Mutating a nanobody against phenylacetic acid degradation protein

Target, phenylacetic acid degradation protein from Eubacteriales: MYNDLKSAIEFFKNDKFAASTGVEILSVETGRAVCALEISQGHVNSDGFVQGGVIFTLADSAFAVAANLGTADDCCVVTTQSNINFLSPAASGRLVAEAVCVRDGHSVSVYKVTVSDETNNPIAFATFTGYKVKK

Starting nanobody and first template, numbered sequentially along the chain: QVQLVESGGGLVQAGGSLRLSCAASGRIIYIPRMGWFRQAPGKEREFVAVVRYSGKNTDYAHSVKGRFTISRDNAKNTVYLQMNSLKPEDTAVYYCAVRAYLGEGRWEDYWGQGTQVTVSS

All structures and binding outcomes here are computational predictions, and none has been measured.

1. Q: What does R99T+G105Q+R106T do, when binder R99 hydrogen-bonds to the backbone of target E118, and binder G105 and R106 only graze the target? A: It is predicted to weaken binding greatly. No reliable model of the complex emerges. Losing the R99 bond may contribute, but the three mutations cannot be separated.

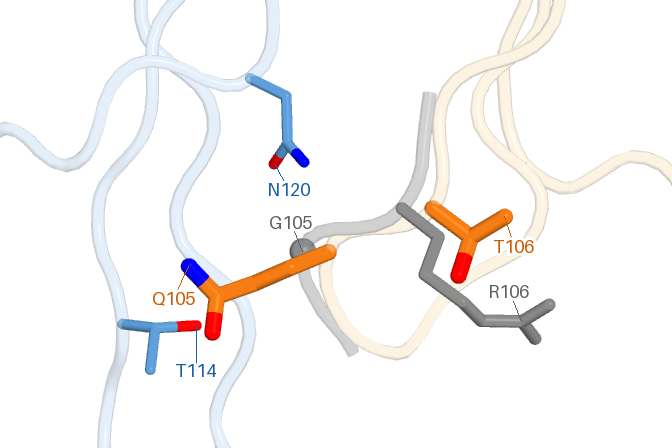
G105Q and R106T near target T114 and N120, with old side chains gray, new ones orange and target residues blue. The close-ups each come from a single predicted structure, whose polar contacts are dashed; a bond that most other predictions lack is treated as absent in the text.

2. Q: Binder R33 forms a salt bridge with target E118, while R52 and R106 brush target E38 and N120. How does R33Y+R52K+R106Y fare? A: It gives a predicted loss, with the binder's placement uncertain. Tyrosine cannot replace arginine's positive charge beside E118, which is a plausible cause.

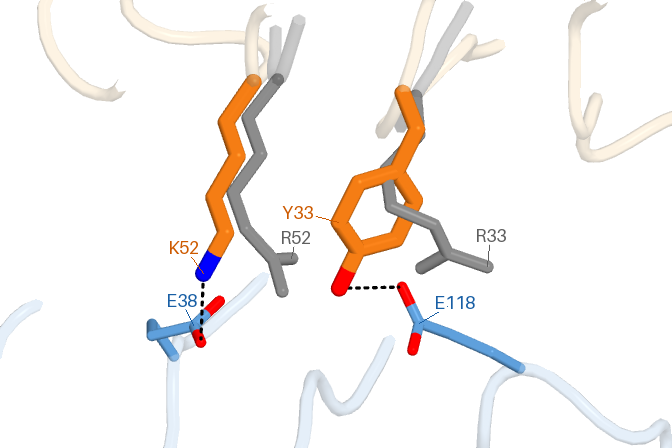
R33Y and R52K with target E38 and E118.

3. Q: What about P32L+R106K, where binder P32 rests against target E118 and R106 skims target N120? A: This mutant is predicted to destabilize the complex severely. Removing proline can change a loop's shape, but there are no dependable contacts to explain the result.

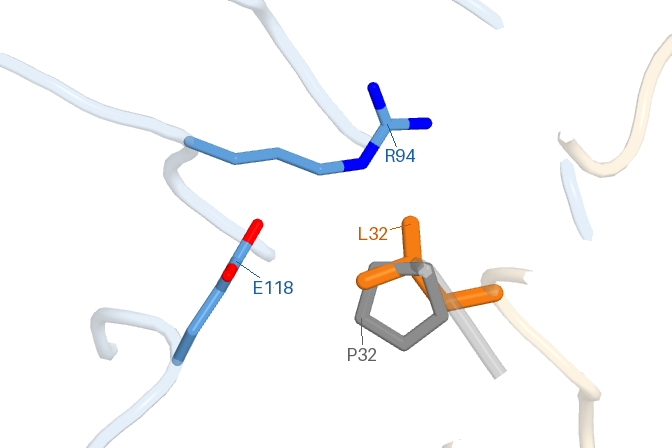
P32L beside target R94 and E118.

4. Q: Binder G103, G105 and R106, in CDR3, make only glancing contact around target E98 and N120. What follows from G103R+G105I+R106L? A: Binding is predicted to weaken, and the model finds no clear fit. The loop may miss the flexibility of its glycines, though no single mutation can be blamed.

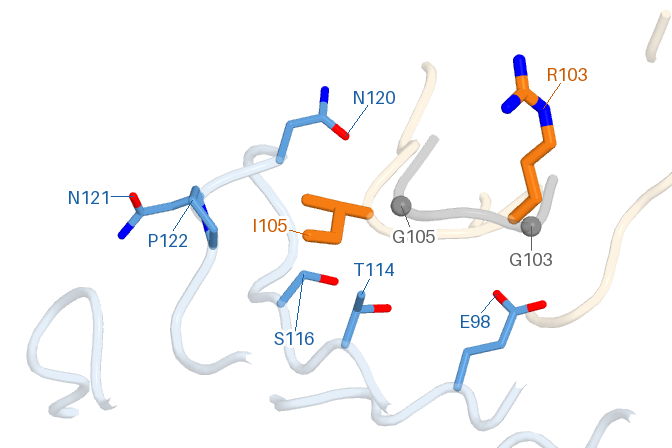
G105I and G103R with target E98, T114, S116 and N120.

5. Q: Binder Y53 leans on target L26, G105 hardly reaches the target, and W107 covers target V96, D117, E118 and N120. What does Y53F+G105Y+W107F change? A: Predicted binding is about the same, so the template stays. Binder Y105 reaches target T114, V115, S116 and P122 and bonds to the A124 backbone, while binder E104 gains a salt bridge with target K112. Binder F107 lacks tryptophan's hydrogen bond to D117, and R99 loses its packing on target E118. Gains and losses may cancel.

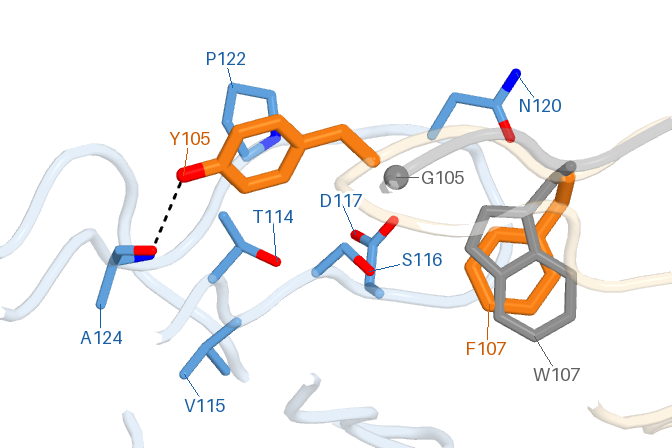
W107F and G105Y with target T114, S116, D117, N120 and A124.

6. Q: How does P32L+E104G do, given that binder P32 touches target E118, and E104 pairs with target R32 and bonds through its backbone to target E98? A: The predicted loss is large, with no trustworthy arrangement of the chains. It shares P32L with mutant 3, but also removes a salt-bridging side chain.

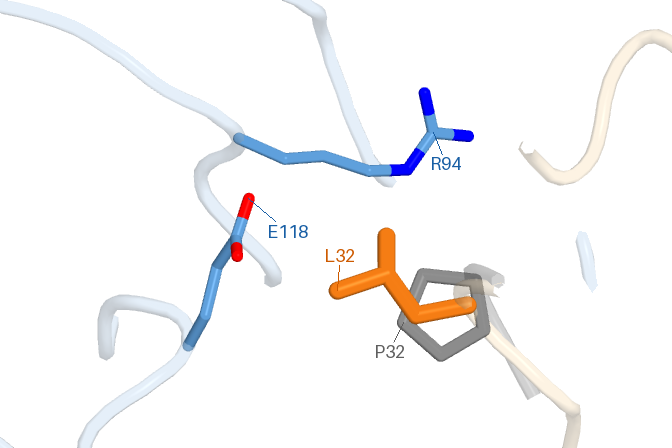
P32L with target R94 and E118.

7. Q: What happens with E104G+R106K, which alters the binder's partner for target R32 and its light contact with target N120? A: Predicted binding is essentially unchanged, and the template stays. Binder G104 keeps the backbone bond to target E98, and K106 remains peripheral. The salt bridge therefore looks dispensable, casting suspicion on P32L in mutants 3 and 6.

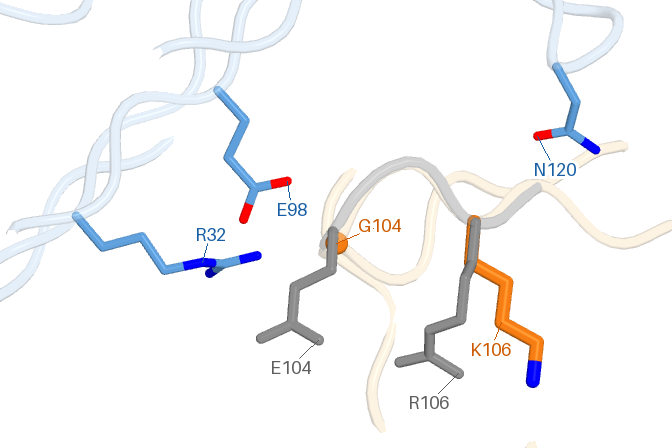
E104G and R106K with target R32, E98 and N120.

8. Q: Binder Y30 lies against target L26, R94 and V96, hydrogen-bonding to R94. Binder E104 pairs with target R32, and W107 bonds to target D117 and N120. What comes of Y30E+E104G+W107Y? A: It is predicted to strengthen binding and becomes the template. Binder E30 forms a salt bridge with R94, G104 keeps its backbone bond, and Y107 retains most of tryptophan's packing. Binder I29 also gains target L26 and S27, and R52 pairs with target E118, although Y53 leaves L26. Better charge pairing may explain the gain, but no mutation is isolated.

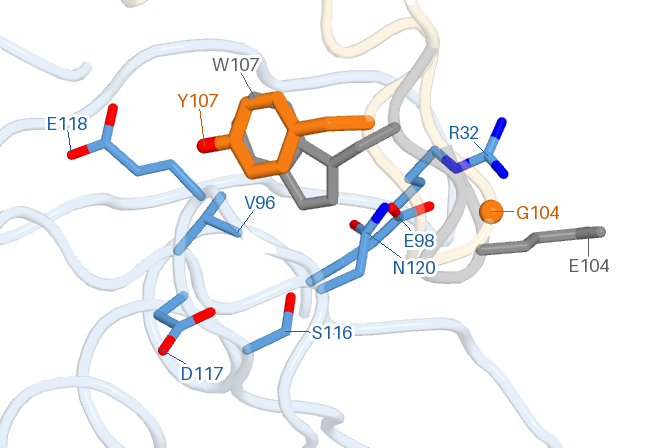
W107Y and E104G with target R32, V96, E98, D117 and N120.

9. Q: In this template, binder P32 still meets target E118, while Y53 only brushes target E24 and R94. What does P32L+Y53I do? A: It brings a large predicted gain, and both mutations join the template. Binder L32 spans R94 and E118, I53 scarcely reaches R94, and the G105 backbone gains a hydrogen bond to target S116. Leucine may fit against the hydrocarbon stems of the two charged side chains. Given mutants 3 and 6, any such benefit seems to depend on the surrounding binder residues.

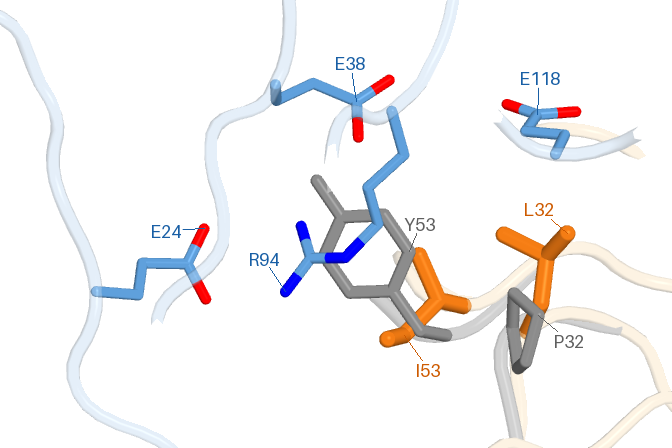
P32L and Y53I with target E24, E38, R94 and E118.

10. Q: Salt bridges link binder E30 to target R94, binder R33 to target E118, and binder R52 to target E38 and E118. How does E30K+R33K+R52K compare? A: It is predicted to weaken binding sharply, leaving no credible docking. Binder K30 would probably repel R94, and the other lysines may not reproduce arginine's reach and hydrogen bonding.

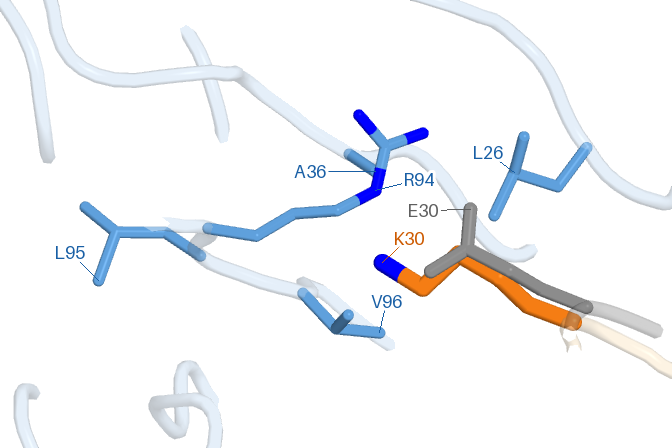
E30K, overlaid on the template's pose, with target L26, R94 and V96.

11. Q: Binder I53 skims target R94, and Y107 sits on target V96, D117 and E118. What is the effect of I53Y+Y107N? A: Little changes in predicted binding, so the template is kept. Binder Y53 packs against and hydrogen-bonds to target E38 and R94, while N107 retains only the backbone bond to target N120. The new contacts may offset the lost ring.

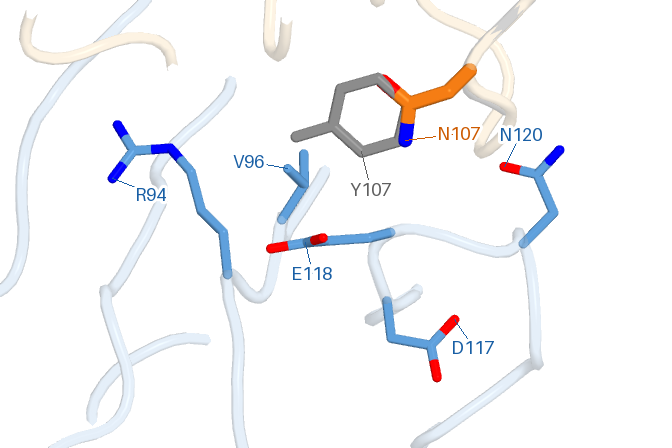
Y107N with target V96, D117, E118 and N120.

12. Q: What about L32T+I53T+Y107W, where binder L32 contacts target R94 and E118, I53 grazes R94, and Y107 covers the patch around target V96? A: A large loss is predicted. Binder T32 hydrogen-bonds to E118 but leaves R94, which T53 now contacts. Binder W107 bonds to the target D117 backbone, and G105 loses its bond to target S116. The new polar contacts apparently fail to replace that bond and leucine's packing.

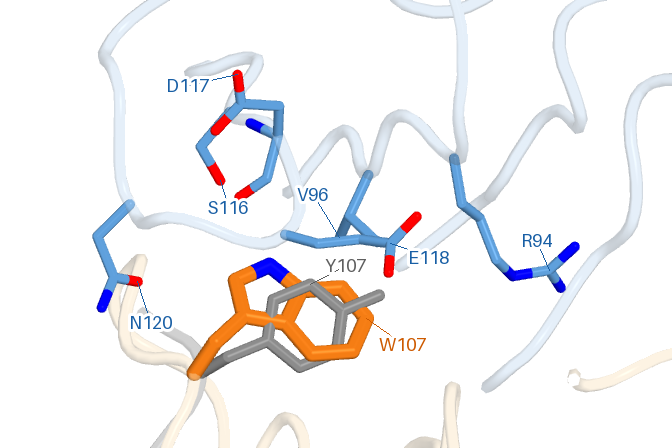
Y107W with target V96, S116, D117, E118 and N120.

13. Q: Binder E30 pairs with target R94, and the G104 backbone bonds to target E98. What does E30R+G104L do? A: It is predicted to destabilize the complex greatly, and the new contacts cannot be assigned. Arginine facing arginine suggests repulsion, and leucine may also fit poorly in CDR3.

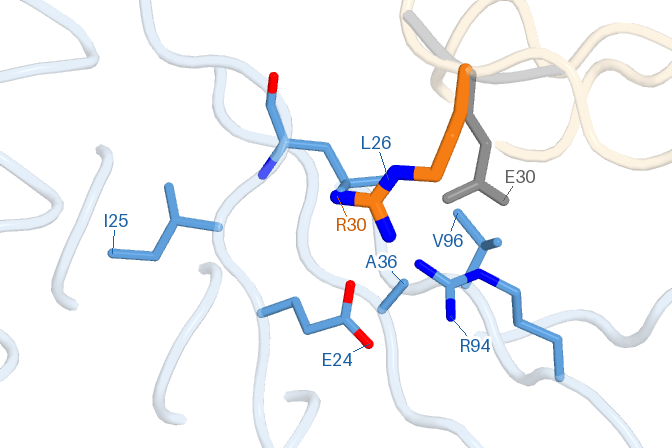
E30R, overlaid on the template's pose, with target E24, L26, R94 and V96.

14. Q: And E30F+G104V, which makes the same partners of target R94 and E98 hydrophobic? A: Again the predicted loss is large, without a settled binding geometry. Phenylalanine is uncharged, so repulsion is not the explanation here. The missing salt bridge or valine's restriction of the backbone could be.

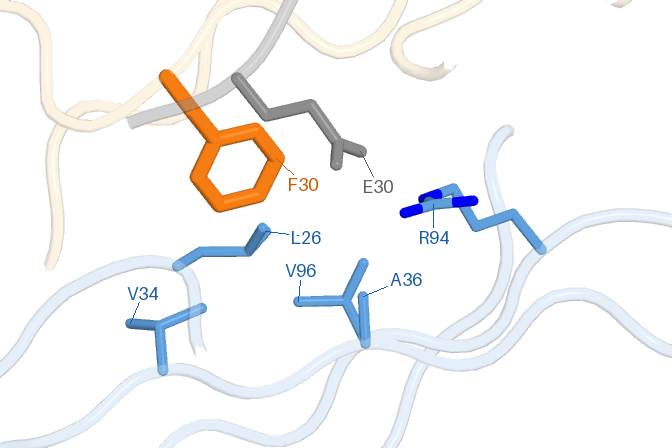
E30F with target L26, V34, R94 and V96.

15. Q: Binder E30 and L32 both contact target R94. What happens when E30Y+L32P restores the starting residues? A: Binding is predicted to weaken markedly, and the binder cannot be placed reliably. With position 104 untouched, this suggests that the template depends on one or both of these CDR1 residues.

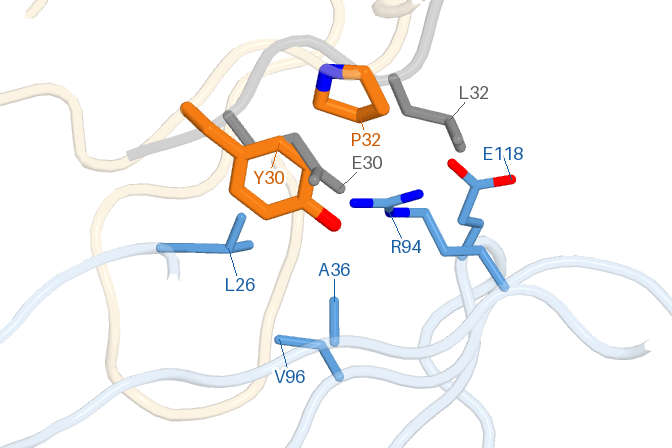
E30Y and L32P with target L26, R94, V96 and E118.

16. Q: How does E30Y+R99F+Y107W fare, when binder E30 pairs with target R94, R99 bonds to the target E118 backbone, and Y107 lies against E118 and its neighbors? A: It produces a large predicted loss and no convincing complex. Tyrosine cannot keep the salt bridge, nor phenylalanine the hydrogen bond, so either change may contribute.

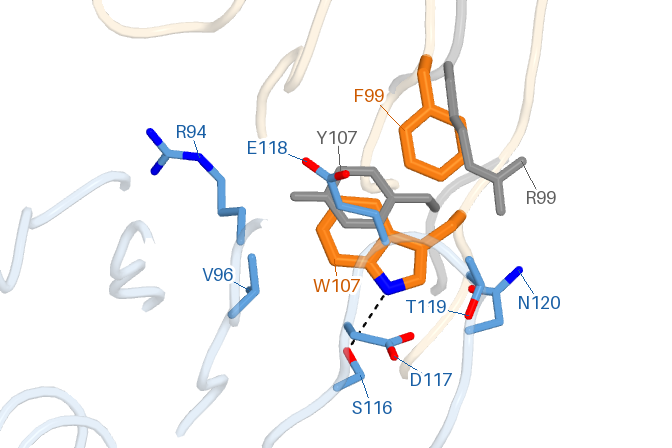
Y107W and R99F with target V96, D117, E118 and N120.

17. Q: What does I53Y+Y107L do to a binder whose I53 brushes target R94 and whose Y107 rests on target V96, D117 and E118? A: It is predicted to destabilize the complex substantially, leaving its geometry unresolved. Only position 107 differs from mutant 11, so leucine is less suitable than asparagine alongside Y53. The site may prefer a flat aromatic or amide group, though no contacts confirm this.

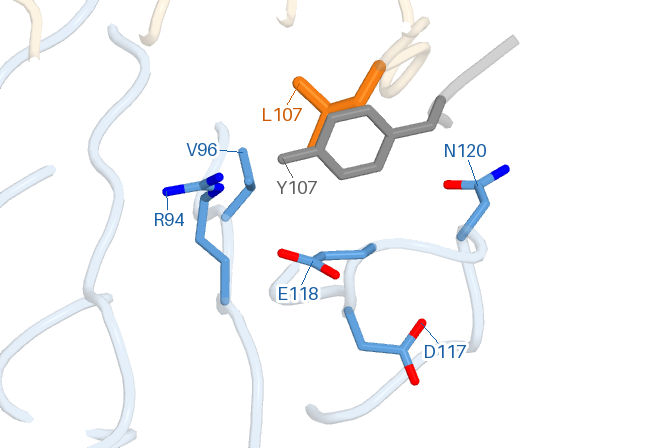
Y107L with target V96, D117, E118 and N120.

18. Q: Binder E30 touches target L26 and R94, while Y101 lies on target V34 and V96 and hydrogen-bonds to target E98. What results from E30Q+Y101I? A: The predicted loss is large. Binder Q30 keeps only L26, and I101 only V96. Binder I29 also leaves V34, and the backbone bonds from G104 and G105 to target E98 and S116 disappear. Removing the charge and the ring together seems to loosen both CDR1 and CDR3.

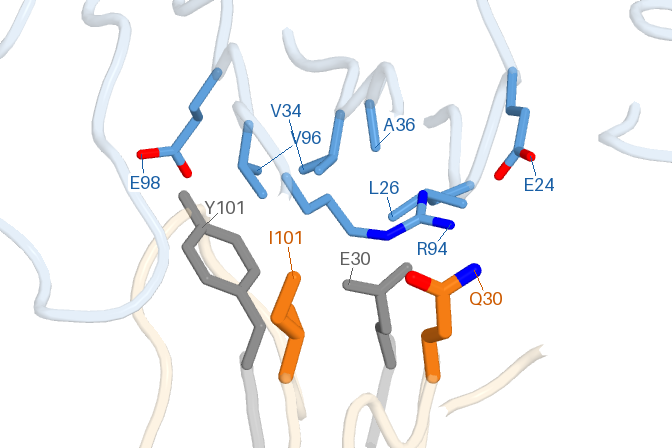
E30Q and Y101I with target L26, V34, R94, V96 and E98.

The best design is mutant 9, carrying Y30E+P32L+Y53I+E104G+W107Y, with a confidently modelled interface and a large predicted gain over the start: QVQLVESGGGLVQAGGSLRLSCAASGRIIEILRMGWFRQAPGKEREFVAVVRISGKNTDYAHSVKGRFTISRDNAKNTVYLQMNSLKPEDTAVYYCAVRAYLGGGRYEDYWGQGTQVTVSS

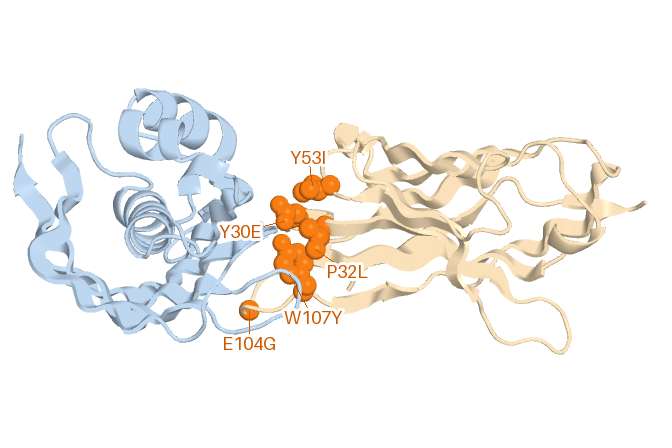
The final complex, with the target pale blue, the binder pale orange and side chains that differ from the start as orange spheres.

What does this target want from a binder? The predictions favor matched charges around a hydrophobic patch on its strands. Binder position 30 is best as glutamate facing target R94, with arginines at 33 and 52 facing target E118 and, for R52, E38. Leucine at binder position 32 is favored in the company of E30 and I53, though both mutants carrying it on the starting template show large predicted losses.

Binder I29 and Y101 cover the patch formed by target L26, V34 and V96. Hydrogen bonds from binder R99, Y101 and the CDR3 backbone secure target E118, E98, S116 and N120. Binder position 104 can be glycine, and 107 accepts aromatic residues, or asparagine alongside Y53.

The predictions argue against replacing binder E30, especially with a positive residue, and against leucine at 107. Mutants that replace R33, R52, R99 or Y101 also fare poorly, although each carries other mutations. Extra contacts alone do not guarantee a predicted gain.